Nanobody substitutions against the flagellar protein FlgN

The helical site on bacterial FlgN poses a mixed chemical problem. A tyrosine and small nonpolar side chains lie among arginines, glutamates and a lysine, so a binder has to cover a hydrophobic patch while accommodating the charges around it. Every structure and outcome here reflects a computed view of the interface, and none comes from a laboratory measurement.

Target sequence: MKKQWDYGRCVSVLGQEIALFKKISAVQDSVRQAVLAREWADFDWKMAEINQLGMEFSSLEQERAGLFACLIGEKAQNQEETAFYALVARLPEDERRELSGLYRTLKMEAIKTRAMNEAFLNYLGEAKTMAAAYLEAVYPARGGKLYTSKGAEASKDLKSMVFNRHI

Starting nanobody: QVQLQESGGGLEQPGGSLRLSCATSGVISNIHLLGWYRQAPGKQRELVATFVLGPTKFYADFVEGRFTISRDNAKNTVYLQMNGLRPEDTAVYYCHALAEGDDDGEDVDYWGQGTQVTVSS

Predicted structure:
Amino acid sequence: MKKQWDYGRCVSVLGQEIALFKKISAVQDSVRQAVLAREWADFDWKMAEINQLGMEFSSLEQERAGLFACLIGEKAQNQEETAFYALVARLPEDERRELSGLYRTLKMEAIKTRAMNEAFLNYLGEAKTMAAAYLEAVYPARGGKLYTSKGAEASKDLKSMVFNRHI
Amino acid sequence: QVQLQESGGGLEQPGGSLRLSCATSGVISNIHLLGWYRQAPGKQRELVATFVLGPTKFYADFVEGRFTISRDNAKNTVYLQMNGLRPEDTAVYYCHALAEGDDDGEDVDYWGQGTQVTVSS
Repeated sequence: MKKQWDYGRCVSVLGQEIALFKKISAVQDSVRQAVLAREWADFDWKMAEINQLGMEFSSLEQERAGLFACLIGEKAQNQEETAFYALVARLPEDERRELSGLYRTLKMEAIKTRAMNEAFLNYLGEAKTMAAAYLEAVYPARGGKLYTSKGAEASKDLKSMVFNRHI
Repeated sequence: QVQLQESGGGLEQPGGSLRLSCATSGVISNIHLLGWYRQAPGKQRELVATFVLGPTKFYADFVEGRFTISRDNAKNTVYLQMNGLRPEDTAVYYCHALAEGDDDGEDVDYWGQGTQVTVSS
């Protein structure tokens, strides 16, 4: 059980996740512009890019979970945040502050990305009100539906951020 | 503006008991950790016990069930009940909080002044 905790790798994984959220946010803005300009080929291409970035993020999430499990010695509860703070409580003060800061930055980037996605969906809903009002019961397909349910959407927002496709 | 004040330390015999108290004052928002660390002479400060994100308790391995952390939210006080004291428990015990600071994104460690616990042989 030696050489299982890798502080440097944990910092690197959190930093890479932060960078991915920033890139996703930039591509989301480009998707919004493609919809406004009715550039549906560009929209499709950028949606594929977001899906690819989401898969890269999911891979990093699995690596981070493995790193936390090694330090804690067993799986944390069903709450990743509790496991993270239990981890940092055992670290030296300077490592605790660094990881805690990165973790908060990551959460902030995730919140920004989710807010951009919700704003985009709201915009589309307004623009299609006349046509969609007649079909409101099933407007978003099950796989393309995005909303602010706090329980059902958390991991979906982080892993696969899906913009509603109208093509 | 956050202040932590420990009390209850002292001299005990092996096998004895002490109860440490930490009164918290000021506004602490979004507390992630609230508990106790200790520092023995010549050693680095180490975790003893802490609350994690509200009611979840976490203990260092060396506690081995001898210490119990608790709190009274009405009194803004956190306690450490120490039973089965050993000479190696001799240390300065610090009340600690990790919480969001005033700056965006920065967490801050808050420390009390410490209270001496001495377990004679």

Residues are numbered sequentially along each chain, not by an antibody scheme. At the start, binder His32, Leu33, Val52, Leu53 and Leu98 gather around target Tyr85. In the framework, Leu47 rests on target Ala89, and Tyr37 hydrogen-bonds to the Ala89 backbone and to target Arg96. Acidic residues in CDR3 pair with target Arg96 and Arg104.

The first variant changes phenylalanine 58 to aspartate in CDR2, where the ring lies against target Ala86 and Arg90. Predicted affinity increases, and the substitution is carried forward. Asp58 forms a salt bridge with Arg90, which also gains contact with binder Leu47 and a hydrogen bond to the backbone of binder Tyr59, while binder Val52 leaves Ala86. Removing the bulky ring may let Arg90 settle against the binder, though this variant cannot separate size from charge.

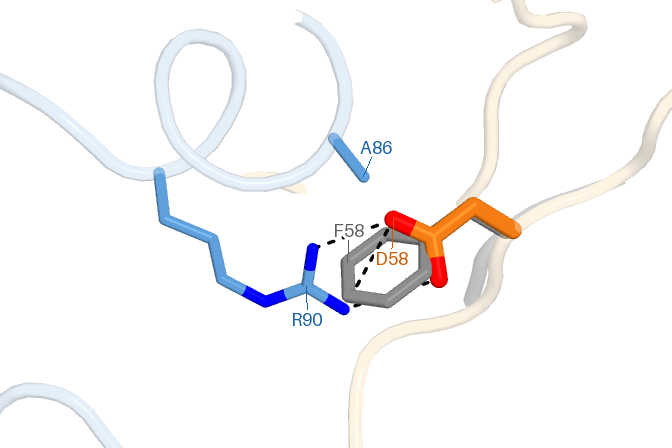
Phenylalanine 58 to aspartate, with the old side chain in gray, the new one in orange and target Ala86 and Arg90 in blue. Only one of the repeated predictions is pictured each time, with dashes for its possible hydrogen bonds; the text counts only contacts that most of the models share.

Also in CDR2, threonine 56 to glutamate replaces a residue that touches target Thr82. Predicted binding is about the same, and threonine stays. Glutamate touches the same residue and finds no charged partner, which may be why it adds nothing.

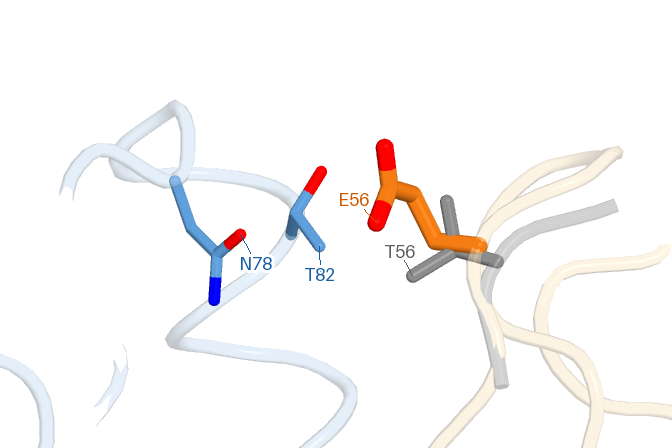
Threonine 56 to glutamate, with target Asn78 and Thr82.

Glycine 105 to tyrosine adds a large side chain to a CDR3 residue whose backbone hydrogen-bonds to target Arg104. The variant scores level with the best design so far and is set aside. The tyrosine only grazes target Gly101, Leu102 and Thr105. The backbone of binder Asp103 takes over the bond to Arg104, suggesting that the loop can hold this arginine in more than one way.

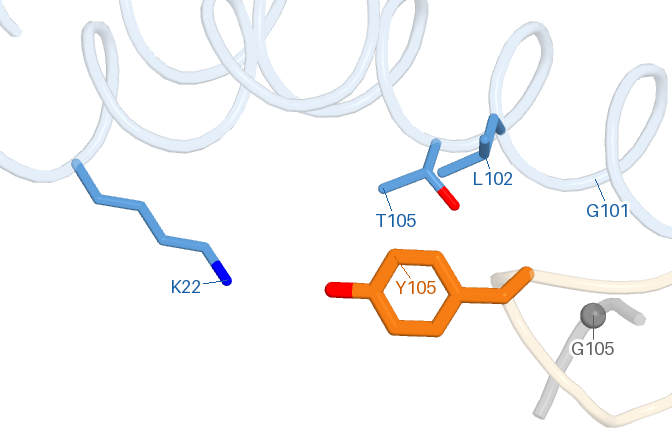
Glycine 105 to tyrosine near target Gly101, Leu102 and Thr105, with the old binder laid onto the new pose.

In CDR1, leucine 33 to aspartate alters a side chain that sits against target Tyr85 and Ala89. Predicted binding is far weaker, so leucine is retained. The nanobody adopts a different pose, in which Asp33 forms a salt bridge with target Lys107. A carboxylate is costly to bury against nonpolar groups, and this probably makes the original arrangement unfavorable.

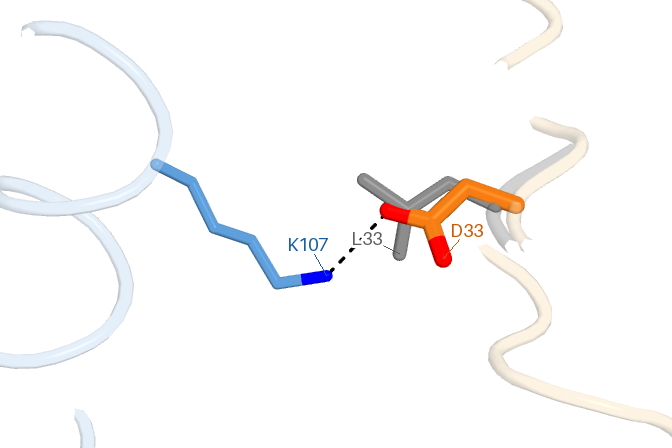
Leucine 33 to aspartate with target Lys107, the old binder superimposed on the new pose.

Aspartate 58 to glutamate lengthens the acid paired with target Arg90. Predicted affinity is essentially unchanged, and aspartate remains. Glutamate keeps the salt bridge and also reaches target Ala86, while the backbone bond to target Arg104 passes from binder Gly105 to Asp103. There appears to be room for the extra methylene.

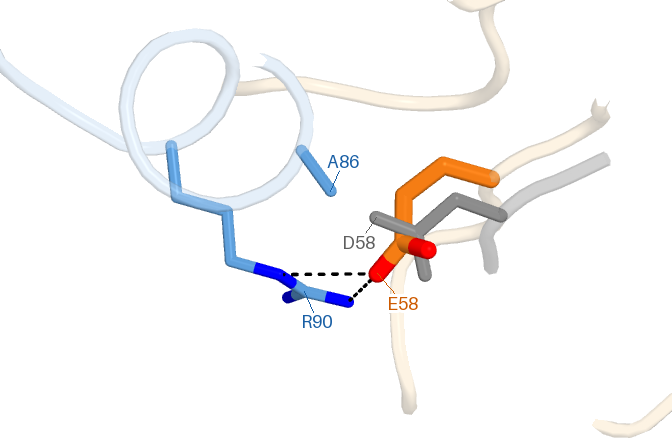
Aspartate 58 to glutamate, with target Ala86 and Arg90.

Glutamate 106 to asparagine removes a CDR3 charge that only brushes target Arg104. The prediction hardly moves, and the substitution is not kept. Asn106 hydrogen-bonds to Arg104 through its backbone, so the original acid probably contributes little.

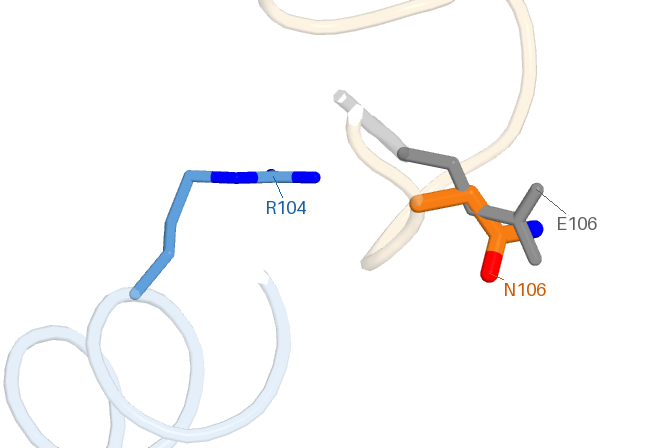
Glutamate 106 to asparagine, beside target Arg104.

Elsewhere in CDR3, glutamate 100 to tyrosine replaces a residue that both lies against target Arg104 and forms a salt bridge with it. The variant comes out even in the prediction and is not adopted. Tyrosine preserves the packing without the charge pair, which suggests that this salt bridge is dispensable.

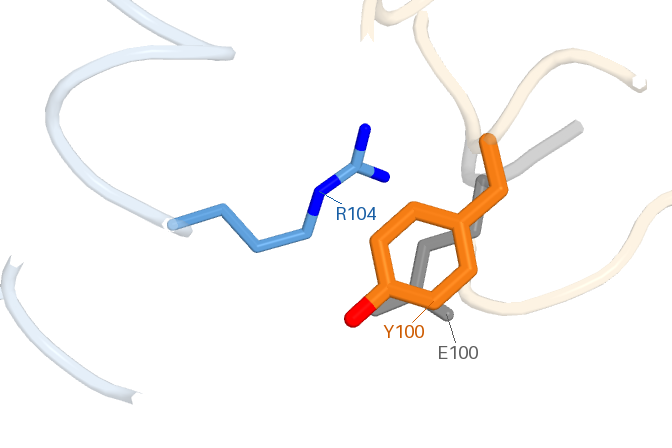
Glutamate 100 to tyrosine, beside target Arg104.

Glutamate 100 to proline exchanges the same partner of target Arg104 for a small, rigid ring. Predicted binding again holds steady, and glutamate stays. Proline also touches Arg104. The position may tolerate such different side chains because binder Asp107 already supplies the arginine with a countercharge.

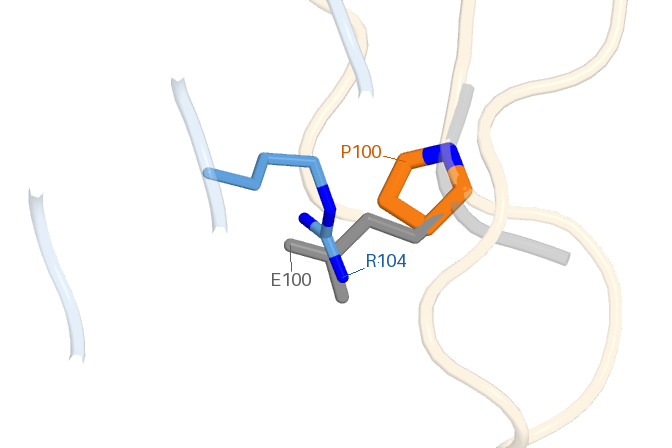
Glutamate 100 to proline, beside target Arg104.

Threonine 50 to asparagine changes a CDR2 residue in marginal contact with target Ala89. The variant is a comparable predicted binder and is not carried forward. Asparagine scarcely reaches Ala89 either, and binder Leu47 loses its contact with that alanine at no evident cost. Another small, neutral polar residue seems to fit here.

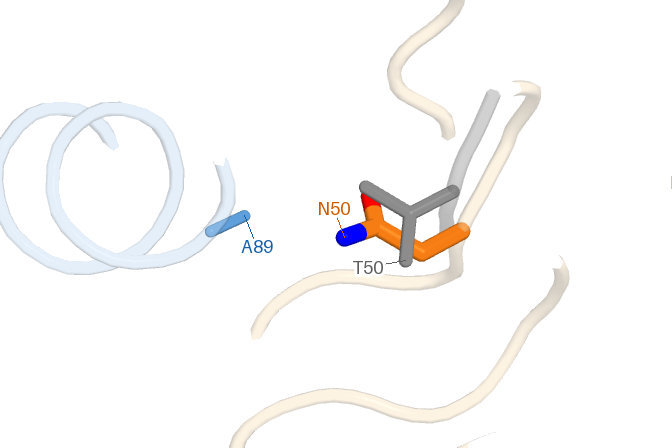
Threonine 50 to asparagine, near target Ala89.

Aspartate 58 to tryptophan puts a large aromatic group in place of the acid paired with target Arg90. Predicted affinity decreases, and aspartate is kept. Tryptophan lies against target Ile72 and Ala86, and binder Val52 regains Ala86, but Arg90 loses the salt bridge and its contacts with binder Leu47 and Tyr59. Taken with the starting phenylalanine, this suggests that bulky rings suit the position poorly.

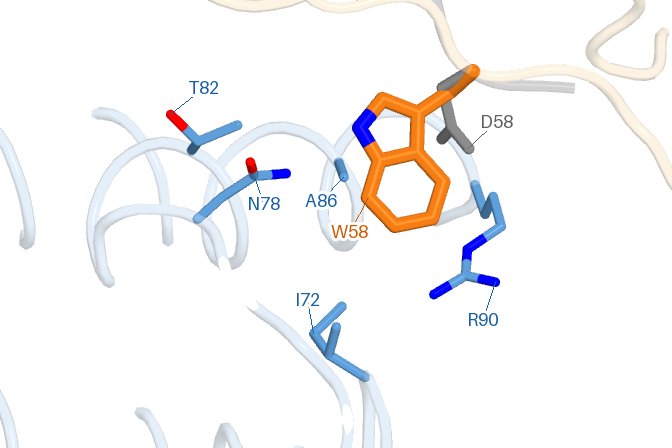
Aspartate 58 to tryptophan, with target residues including Ile72, Ala86 and Arg90.

Aspartate 58 to leucine swaps the same partner of target Arg90 for a nonpolar residue of similar shape. Predicted affinity stays about where it was, so aspartate remains. Leucine touches target Ala86. The salt bridge is gone, as are the bond from binder Tyr59 to Arg90 and the contacts of binder Leu47 with target Ala89 and Arg90. These interactions therefore appear replaceable, and avoiding aromatic bulk explains this position better than charge alone.

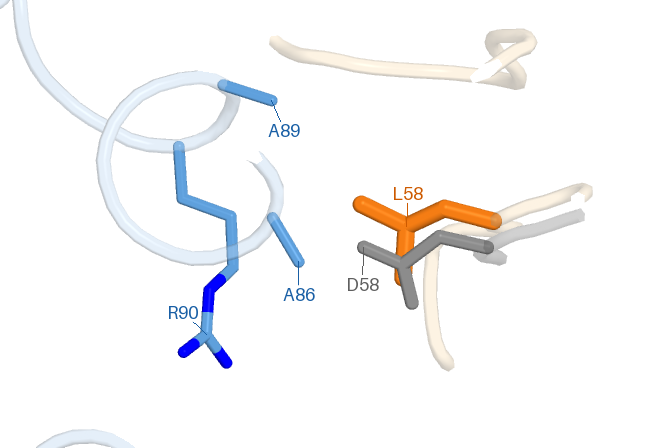
Aspartate 58 to leucine, with target Ala86, Ala89 and Arg90.

Valine 52 to tryptophan enlarges a CDR2 side chain resting on target Thr82 and Tyr85. The variant scores below the best design so far and is dropped. Tryptophan keeps those contacts, touches target Glu81 and hydrogen-bonds to its backbone. Binder His32 gains a hydrogen bond to Tyr85 and binder Asp58 a salt bridge with target Lys75, while binder Thr56 leaves Thr82. The contacts do not explain the loss, though crowding by the larger ring is possible.

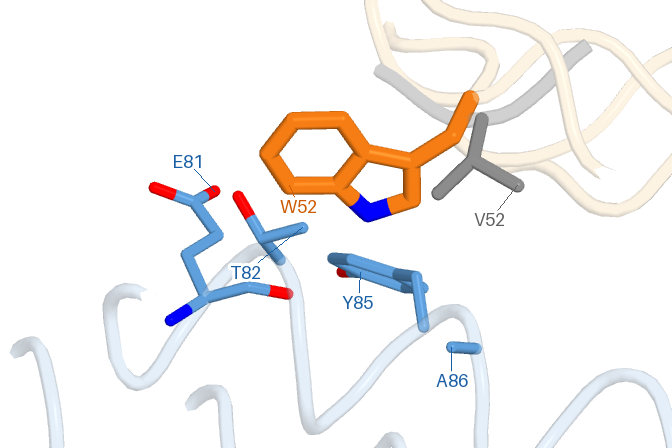
Valine 52 to tryptophan, with target Glu81, Thr82, Tyr85 and Ala86.

In CDR1, histidine 32 to arginine replaces another neighbor of target Tyr85. Predicted binding is no different, and histidine stays. Arginine still lies against the tyrosine but brings its charge close to target Arg104. The preserved packing may matter more than that repulsion.

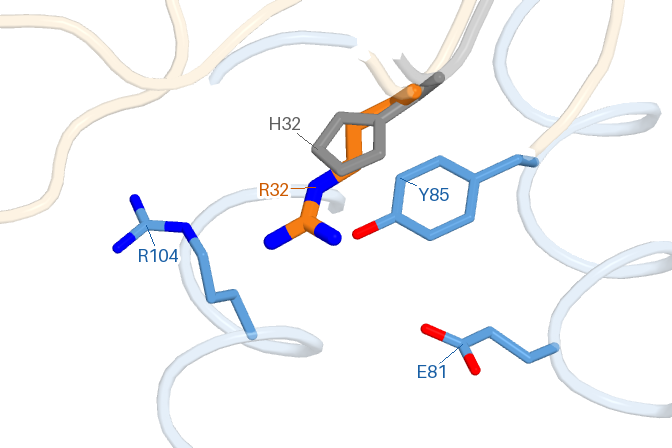
Histidine 32 to arginine, with target Glu81, Tyr85 and Arg104.

Threonine 50 to lysine places a long, charged side chain where threonine just reaches target Ala89. This is a poorer predicted binder, and threonine is retained. Lysine makes equally little contact. Binder Leu47 leaves Ala89 and binder Glu100 leaves target Arg104, while binder His32 gains a hydrogen bond to target Tyr85 and binder Asp58 touches target Lys75. Since asparagine is tolerated despite the same Leu47 loss, the likelier cause is lysine's length or its unpaired charge near an arginine-rich surface.

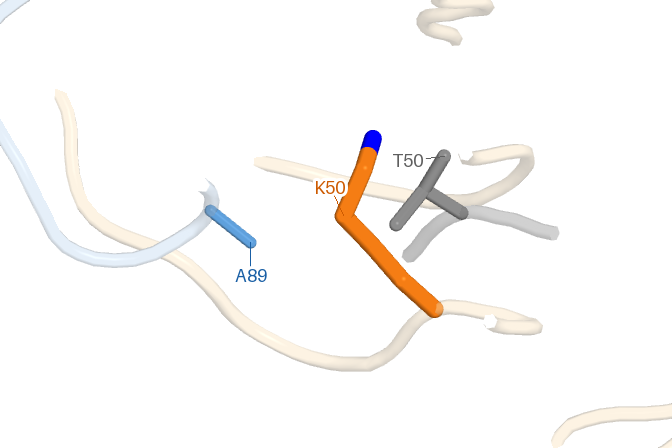
Threonine 50 to lysine, near target Ala89.

Tyrosine 59 to arginine alters the CDR2 residue whose backbone hydrogen-bonds to target Arg90. The variant comes out behind in the prediction and is discarded. Arg59 instead touches target Thr82, binder Leu53 loses target Glu81 and Tyr85, and binder Thr56 loses Thr82. New contacts appear, including a salt bridge from binder Asp61 to Arg90, but they probably fail to offset the disturbed CDR2 packing.

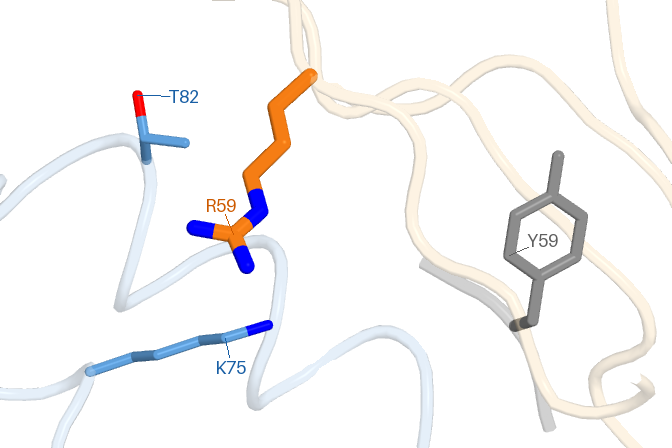
Tyrosine 59 to arginine with target Lys75 and Thr82, the old binder laid onto the new pose.

Aspartate 102 to glutamate lengthens a CDR3 residue that has no consistent contact with the target. Predicted binding is stronger, and this becomes the best design so far, with Asp58 retained. Glu102 has no consistent contact either. Elsewhere, binder His32 hydrogen-bonds to target Tyr85, binder Asp58 adds packing and a salt bridge with target Lys75, and binder Glu100 releases target Arg104. The effect may be indirect, but similar shifts occur in variants with weaker predicted binding, so the contacts leave the gain unexplained.

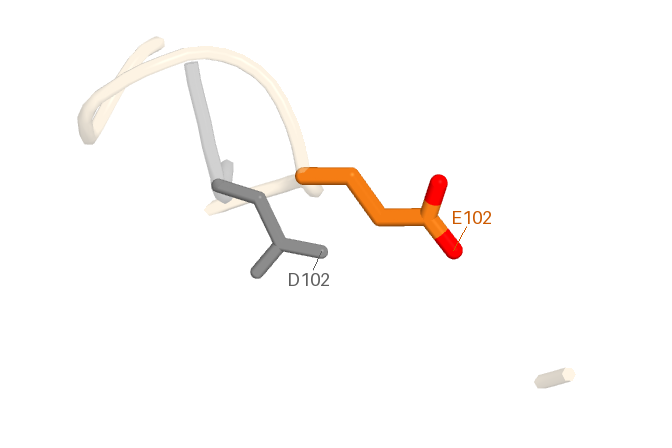
Aspartate 102 to glutamate, with no target residue close enough to be drawn.

Aspartate 109 to asparagine neutralizes a CDR3 residue that forms a salt bridge with target Arg96 while lying against the like-charged target Glu93. Predicted affinity decreases, so aspartate stays. Asparagine still touches Glu93 and hydrogen-bonds to Arg96, which also gains contacts with binder Tyr37 and His96. Because the side chains are nearly the same size, the charge pair seems to be worth more than relief from the neighboring acid.

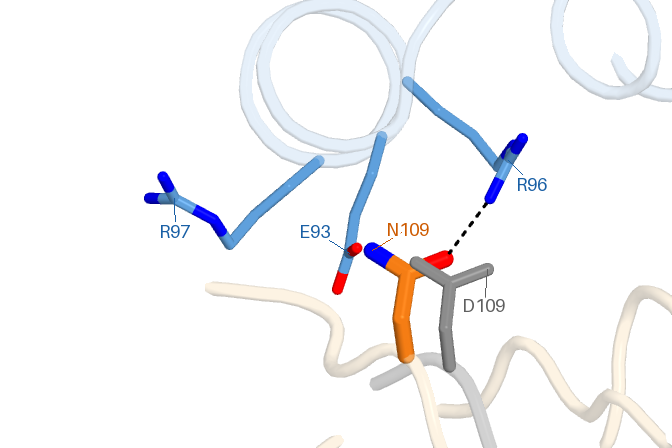
Aspartate 109 to asparagine, with target Glu93, Arg96 and Arg97.

Leucine 98 to phenylalanine changes the CDR3 side chain that lies against target Tyr85 and Arg96. The variant scores above the best design so far and is kept. Phenylalanine retains those contacts and extends to target Ser100, although binder His32 loses its hydrogen bond to Tyr85. The broader, flat ring probably covers this part of the surface more fully.

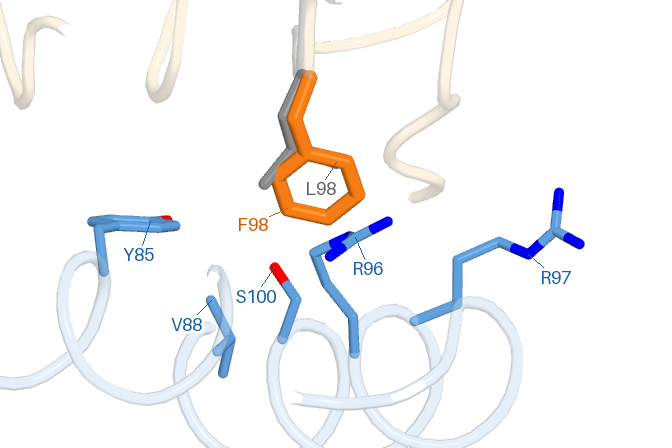
Leucine 98 to phenylalanine, with target Tyr85, Val88, Arg96, Arg97 and Ser100.

The best design overall combines phenylalanine 58 to aspartate, aspartate 102 to glutamate and leucine 98 to phenylalanine. It is a far better predicted binder than the starting nanobody, and its interface is modelled with confidence.

Final nanobody: QVQLQESGGGLEQPGGSLRLSCATSGVISNIHLLGWYRQAPGKQRELVATFVLGPTKDYADFVEGRFTISRDNAKNTVYLQMNGLRPEDTAVYYCHAFAEGEDDGEDVDYWGQGTQVTVSS

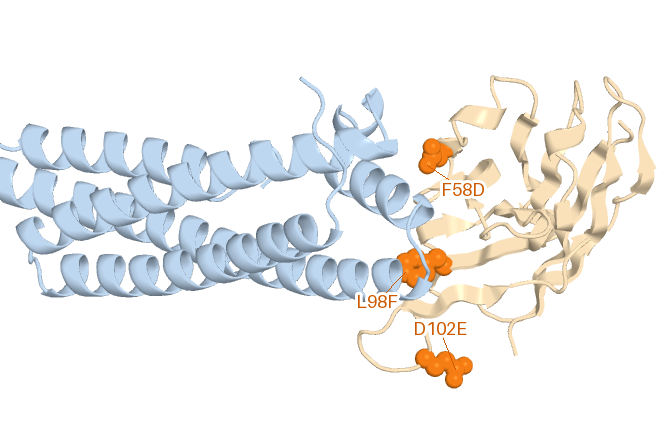
The whole final complex, with the target in pale blue, the binder in pale orange and the side chains that differ from the start as orange spheres.

The predictions favor a binder that covers target Tyr85 and Ala89 with fitted nonpolar side chains: leucine at binder position 33, compact valine at 52 and phenylalanine at 98, supported by Leu47 and Leu53. Around this patch they favor an acid at binder position 109 for target Arg96. Binder Tyr37, Asp107 and Trp111 make polar contacts with target Arg96, Arg104 and Glu93 respectively in the final model, though no substitution tests them. Binder position 58 does best with a modest, nonaromatic side chain, and aspartate there can pair with target Lys75 and Arg90. Glutamate is favored over aspartate at 102 for reasons that remain unclear.

Binder positions 32, 56, 100, 105 and 106 accept the substitutions tried without predicted gain. The changes to avoid, according to the predictions, are above all an acid at 33, and then tryptophan at 52, aromatic bulk at 58, lysine at 50, arginine at 59 and loss of the negative charge at 109.